The target was the invasion associated locus B family protein from Methylobacterium tardum.

Target sequence: MRLSFAASLALALLTPAAHAAEQLKDEAVTIGPWQVEATYKGQKFEHCVMSRETTDGMNVRFTRDADGLDLSMSSAKWKLGRGKSYPVELAAGTSVLKAEVAASGNGVSVPIKDDRFLKSLKLADSLEVRGEGSTIQVALDKSAAGLDRLESCYTKNLAPTETNPFVAPSKKP

Starting nanobody, numbered sequentially along the chain: EVQLVESGGGVVQPGGSLRLSCVASRIDFILKRVAWYRQTPGNQRDWLATIFQDGSTKYADSVKGRFTVSRDNAKNTVYLQMNSLRPEDTALYYCRDKVLDYWGQGTLVTVSS

Modelled complex:
């Protein structure tokens, strides 16, 4: 009968190295349908993201970084001309903006720079992205709490940068 | 595959000026939203400025008033004009198209007397 020392193997799975690896990752916060999390390139903070997936498989992301807020949307079902721009109207409540979305792979993105529109994203029930042939609707349930968390995620991670002489500067990914 | 190409770096005395340029390696790629960064040894890459496709701009407080980002859409080129340069502006300077996430290899700026 080969009763292995499986108990010894199970004890090895609880090494401190495993716990240290888990603590290197920033924790995502769930706010209704939204996930809010910091993104790193290696050990260096890059930006914060507020994201959801719709029931039809579209991923919606608000990205906050140093130059502001970016809205992006993607779907595996889309075939877009990479690098092309498409005129749209962005509508949230009573606010309407004319903008251009820029295509990258199976997604599009657009900066959100208008302060009134940013406020409307917190107050409205839905965001409409009105294209020439169709309109995309994004539910904004809990968006006020999500966008507030997104901003605090970003400002919290802007703490003064500490120099680490044992880590080389990162190169382009 | 697209890369961005920075140029215009060099050695300059304190108080001097340099103009950096950012172009795409492929003629068929149109620059969209371009940001400038700099990096010194042992430090994170610092955001400096962004120019949006509509020509509007944003600046980090550390360079506001000294650096100006601009674009010439006819030449598909983005510029960083750096004035009143200081030794602490010595760094490797990068441009990035934030829509498609293309980077350059960087151009070195050295400010020393």

All structures and effects described here were computed, not measured, and real binding may differ.

## Design 1: D54E

The replacement D54E, in the binder's CDR2, had a negative predicted effect. D54 had formed a salt bridge with target K113, whereas E54 only grazed that lysine. Since the charge was preserved, the extra methylene probably put the carboxylate out of position. The starting design remained the current lead.

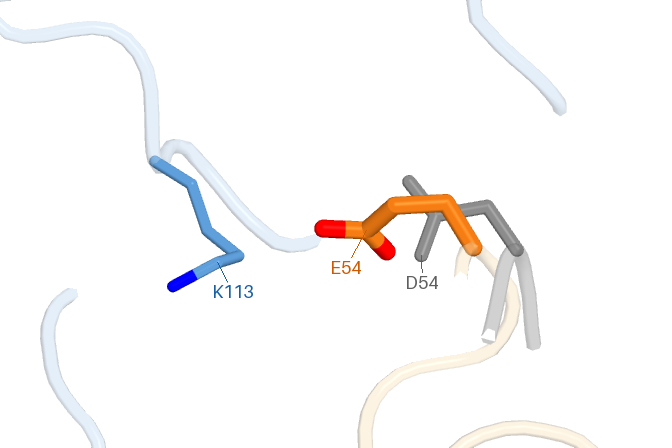
D54E beside target K113, with the old side chain in gray, the new one in orange and the target in blue. Throughout, dashed lines are the polar contacts of just the one model drawn; the description keeps to bonds found in a majority of the models.

## Design 2: L100F

L100F, in CDR3, left predicted binding about the same. The leucine had rested against target S104, and the phenylalanine reached target G83 as well, in a shifted pose. A larger hydrophobic group apparently had little to gain from a serine and a glycine, and it was not kept.

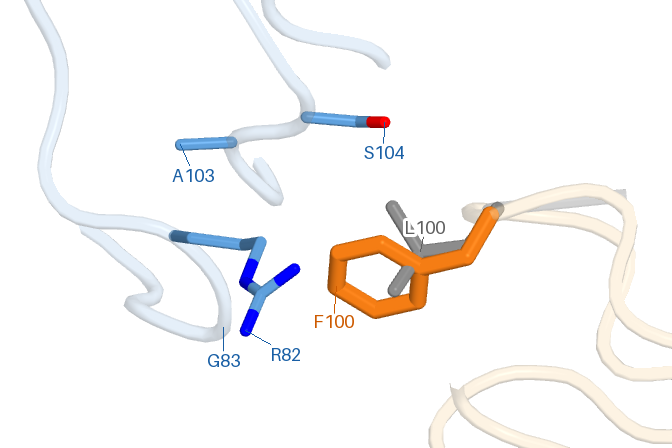
L100F with target R82, G83, A103 and S104.

## Design 3: F52Y

The predicted effect of F52Y, in CDR2, was neutral. F52 had lain against target D67, P111 and K113. Y52 stayed against the latter two and hydrogen-bonded to the D67 backbone, as did binder K58 in the shifted pose. The new bonds may only have repaid the cost of taking polar groups out of water. The current lead kept F52.

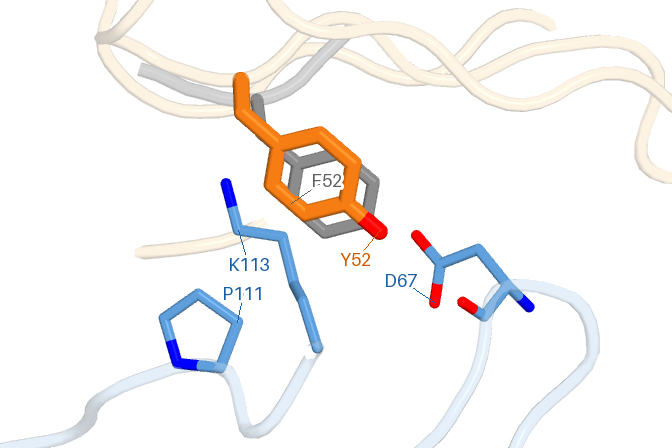
F52Y with target D67, P111 and K113.

## Design 4: Y102R

Y102R, in CDR3, brought no clear predicted change and was set aside. The tyrosine's hydrogen bond to target R82 disappeared, and the arginine found no lasting partner. The pose moved, binder L100 left target S104, and binder K58 gained a hydrogen bond to the backbone of target D67. Either these changes offset one another or the bond to R82 mattered little.

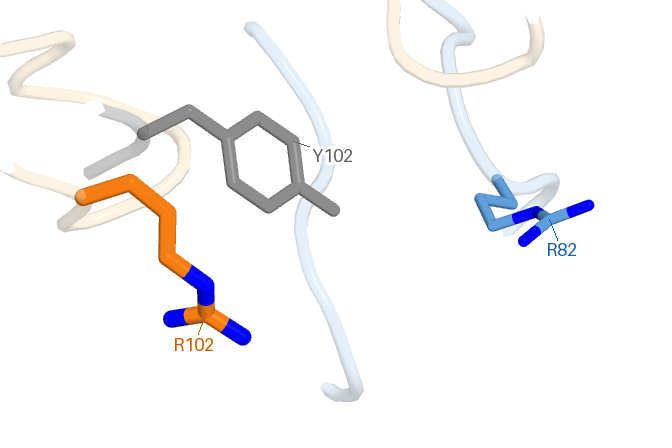
Y102R beside target R82.

## Design 5: T50Y/Y102E

T50Y/Y102E, spanning CDR2 and CDR3, produced a large predicted loss. In the current lead, T50 sat against target D67 and hydrogen-bonded to it, while Y102 bonded to target R82. The variant could not be placed reliably, so its contacts were unknown. A tyrosine may be too bulky for the space beside D67, although neither replacement was tested alone. Both were dropped.

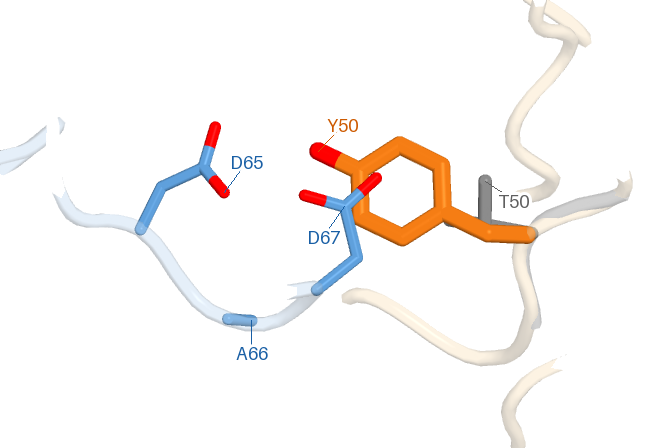
T50Y, laid onto the earlier design's pose, with target D65, A66 and D67.

## Design 6: F52W

With F52W, the nanobody was predicted to bind more weakly. Tryptophan touched the same target residues as phenylalanine, namely D67, P111 and K113, so the contacts did not explain the loss. Given that tyrosine had been tolerated, the site may fit a single ring better than a fused pair. F52 stayed.

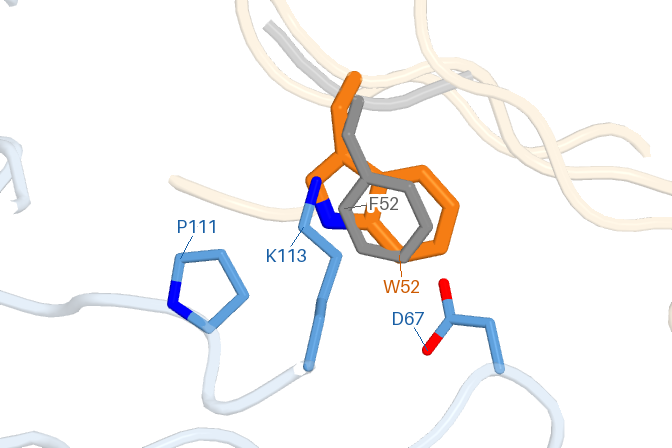
F52W with target D67, P111 and K113.

## Design 7: F52N/V99S

The predicted effect of F52N/V99S was strongly negative, and the pair was discarded. It removed the CDR2 ring that lay on target D67, P111 and K113, along with the CDR3 valine that touched target A102. No dependable pose emerged. Small polar side chains probably could not stand in for this nonpolar packing, but each position's share of the loss was unresolved.

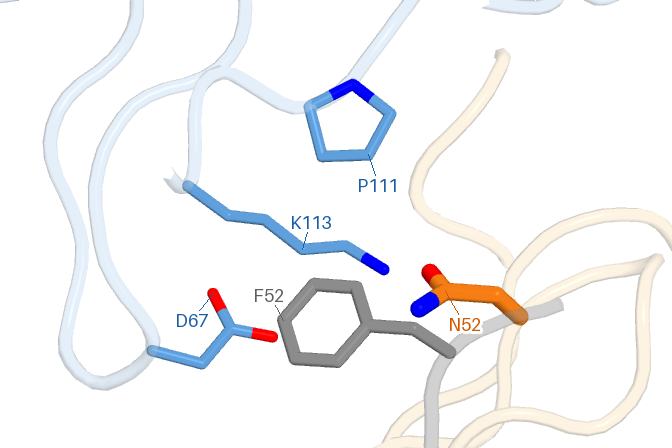
F52N with target D67, P111 and K113.

## Design 8: L100N

With L100N, in CDR3, the nanobody was predicted to bind more tightly. Where leucine had simply leaned on target S104, asparagine made a hydrogen bond to it. Elsewhere, binder Q53 gained hydrogen bonds to target S85 and E100, and binder R96 gained a salt bridge to target D65. An amide plausibly suits a serine partner better than leucine or phenylalanine does, though the more distant contacts may have supplied part of the gain. This design became the current lead.

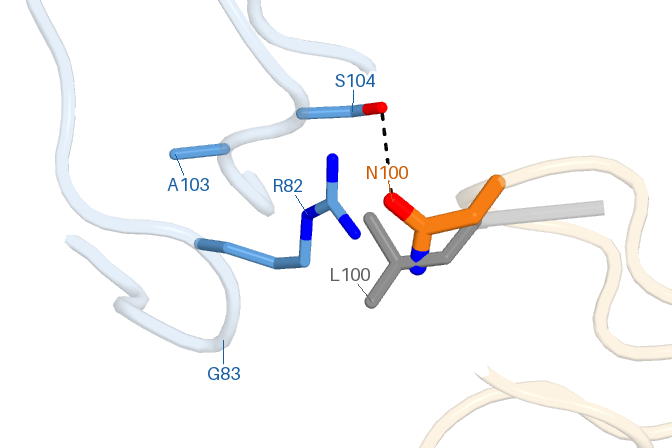
L100N with target R82, G83, A103 and S104.

## Design 9: R33L/D101N

R33L/D101N, in CDR1 and CDR3, gave a large predicted loss against the new lead and was not retained. Binder R33 had formed salt bridges with target D67 and D70, while binder D101 sat near the like-charged target E46. The variant had no reliable placement. Losing the arginine's bridges probably outweighed any relief of repulsion, though the two effects were not separated.

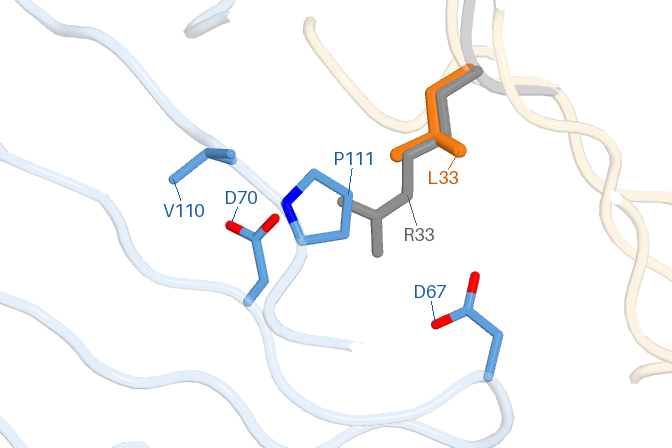
R33L, laid onto the earlier design's pose, with target D67, D70, V110 and P111.

## Design 10: Q53M

The design carrying Q53M, in CDR2, was predicted to bind much more weakly. Glutamine had hydrogen-bonded to target S85 and E100, and with methionine the binding arrangement became uncertain. Methionine is similar in length but has no amide to donate those bonds, which suggested that polarity was what mattered here. Q53 was kept.

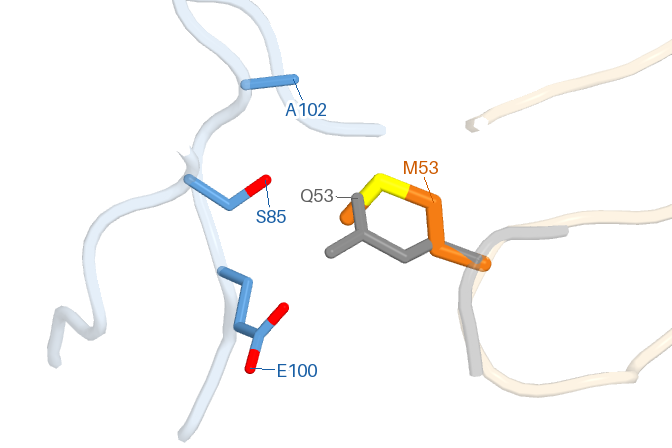
Q53M with target S85, E100 and A102.

## Design 11: F29Y

F29Y, in CDR1, made essentially no predicted difference. Phenylalanine had only brushed target R82, and tyrosine came just as lightly against target G83, consistent with a position on the rim. Binder N100 also traded its hydrogen bond to target S104 for simple packing, a hint that this bond alone did not account for the gain in design 8. The current lead was unchanged.

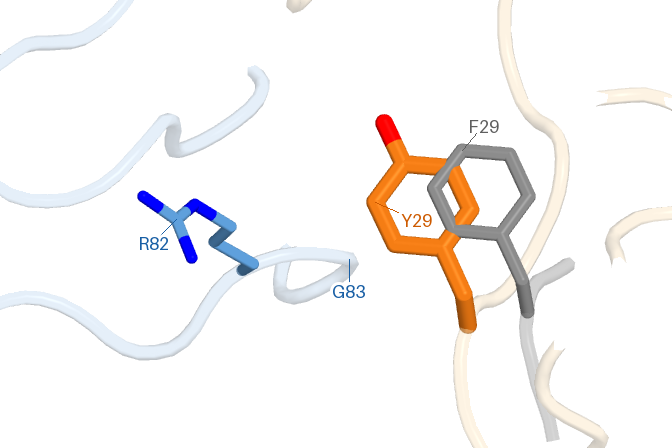
F29Y with target R82 and G83.

## Design 12: D54Y/Y102F

A large predicted loss followed D54Y/Y102F, and neither replacement was carried forward. The pair removed the CDR2 charge that bridged to target K113 and the hydroxyl of the CDR3 tyrosine that bonded to target R82. The resulting pose was too uncertain to read. Because position 102 had tolerated arginine while position 54 had suffered even from glutamate, D54Y was the likelier cause, though it was not isolated.

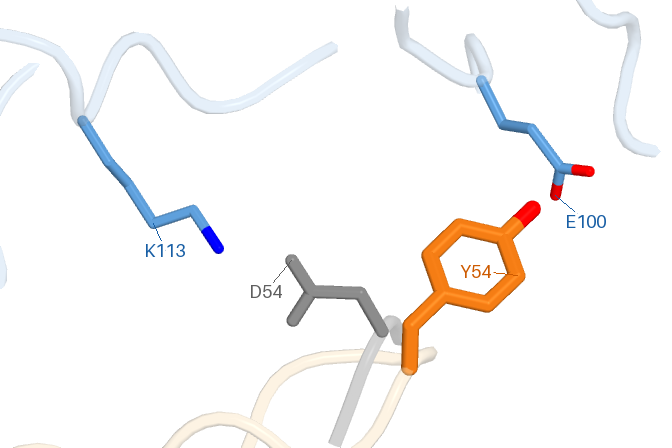
D54Y, laid onto the earlier design's pose, with target E100 and K113.

## Design 13: F52Q/D54W

F52Q/D54W, both in CDR2, had a strongly negative predicted effect. In the current lead, F52 lay against target D67, P111 and K113, and D54 paired with the charge of that same lysine. The variant settled into no trustworthy pose, perhaps because K113 lost its packing partner and its countercharge together. Both original residues stayed.

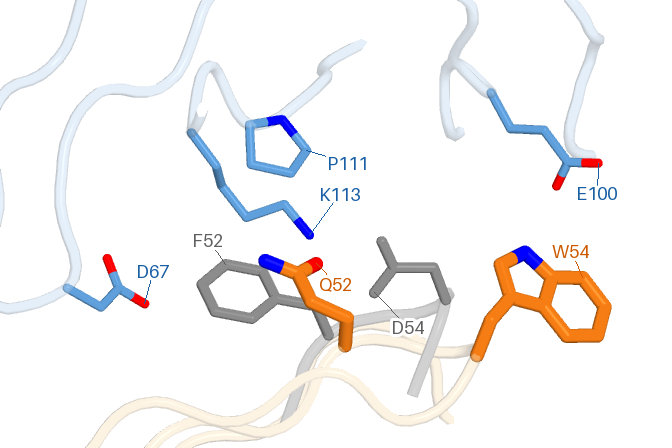
F52Q/D54W, laid onto the earlier design's pose, with target D67, E100, P111 and K113.

## Design 14: T50Q

With T50Q, in CDR2, binding was predicted to be far weaker, and the replacement was dropped. Threonine had touched and hydrogen-bonded to target D67, but the glutamine variant could not be positioned with confidence. Glutamine can also donate hydrogen bonds, so its length was the more probable problem, in line with the crowding suspected for tyrosine in design 5.

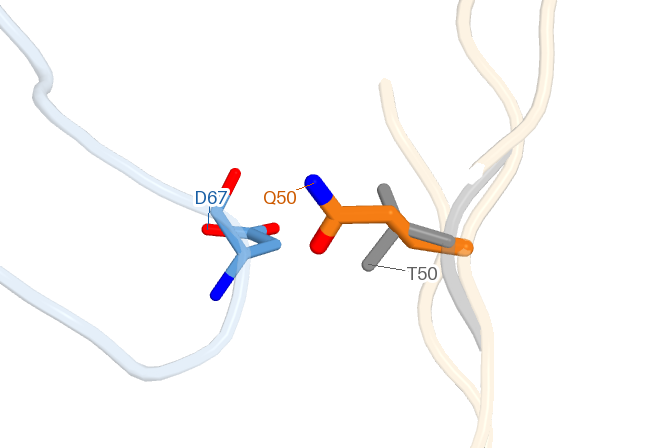
T50Q, laid onto the earlier design's pose, with target D67.

## Design 15: K98E/Y102S

The CDR3 pair K98E/Y102S led to a large predicted loss. Binder K98 had bridged to target D65 and D67, and Y102 had bonded to target R82. No reliable complex was obtained for the variant. Placing a carboxylate opposite two aspartates was the most plausible cause, although a contribution from Y102S could not be excluded. The current lead stood.

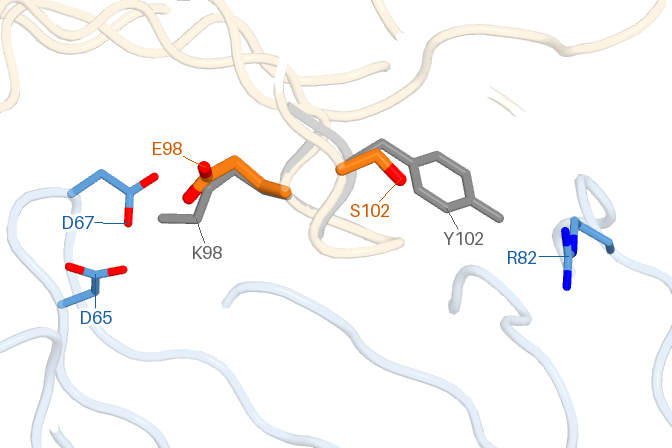
K98E/Y102S, laid onto the earlier design's pose, with target D65, D67 and R82.

## Design 16: T50S/N100D

T50S/N100D, in CDR2 and CDR3, gave a predicted gain and became the current lead. S50 kept threonine's hydrogen bond and packing with target D67, and D100 kept asparagine's hydrogen bond to target S104, so these contacts did not explain the improvement. Serine may fit the space more easily, or aspartate may benefit from the positive charge of nearby target R82. Neither replacement could be credited alone.

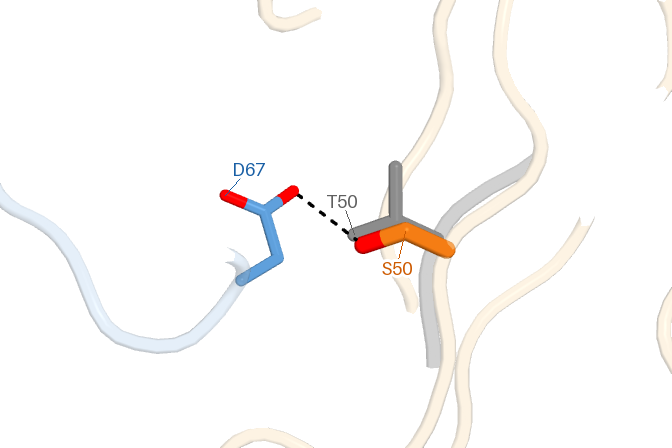
T50S beside target D67.

## Final design

The best design overall was design 16: EVQLVESGGGVVQPGGSLRLSCVASRIDFILKRVAWYRQTPGNQRDWLASIFQDGSTKYADSVKGRFTVSRDNAKNTVYLQMNSLRPEDTALYYCRDKVDDYWGQGTLVTVSS

It differed from the start by T50S/L100D, with position 100 reached by way of asparagine. It was predicted to bind much more tightly than the starting nanobody, and confidence in its modelled interface was moderate.

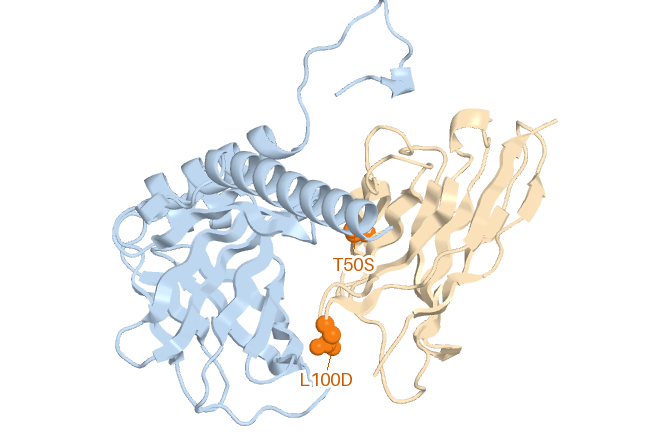
The whole final complex, with the target in pale blue, the binder in pale orange and the side chains changed by T50S/L100D as orange spheres.

## What the predictions favored

The predictions favored positive charge facing the target's acidic D65, D67 and D70, supplied by binder R33, R96 and K98. Beside target D67, position 50 was best served by a small hydroxyl side chain, with binder W47 and K58 packing on the same target loop. Around target P111 and K113, the preference was for a single aromatic ring at binder position 52 and a short acid at 54.

Polar partners were favored for the target's serines: binder Q53 for S85 and nearby E100, and asparagine or aspartate at binder position 100 for S104. Binder K32 also bonded to target G83 and S85 but was never varied. Positions 29 and 102 each tolerated the one replacement tried there alone.

The predictions argued against long or bulky residues at binder position 50, tryptophan at 52, methionine at 53 and even the modest lengthening of D54. Paired replacements further suggested, less directly, avoiding loss of the positive charge at 33 or 98, or of the nonpolar packing at 52 and 99.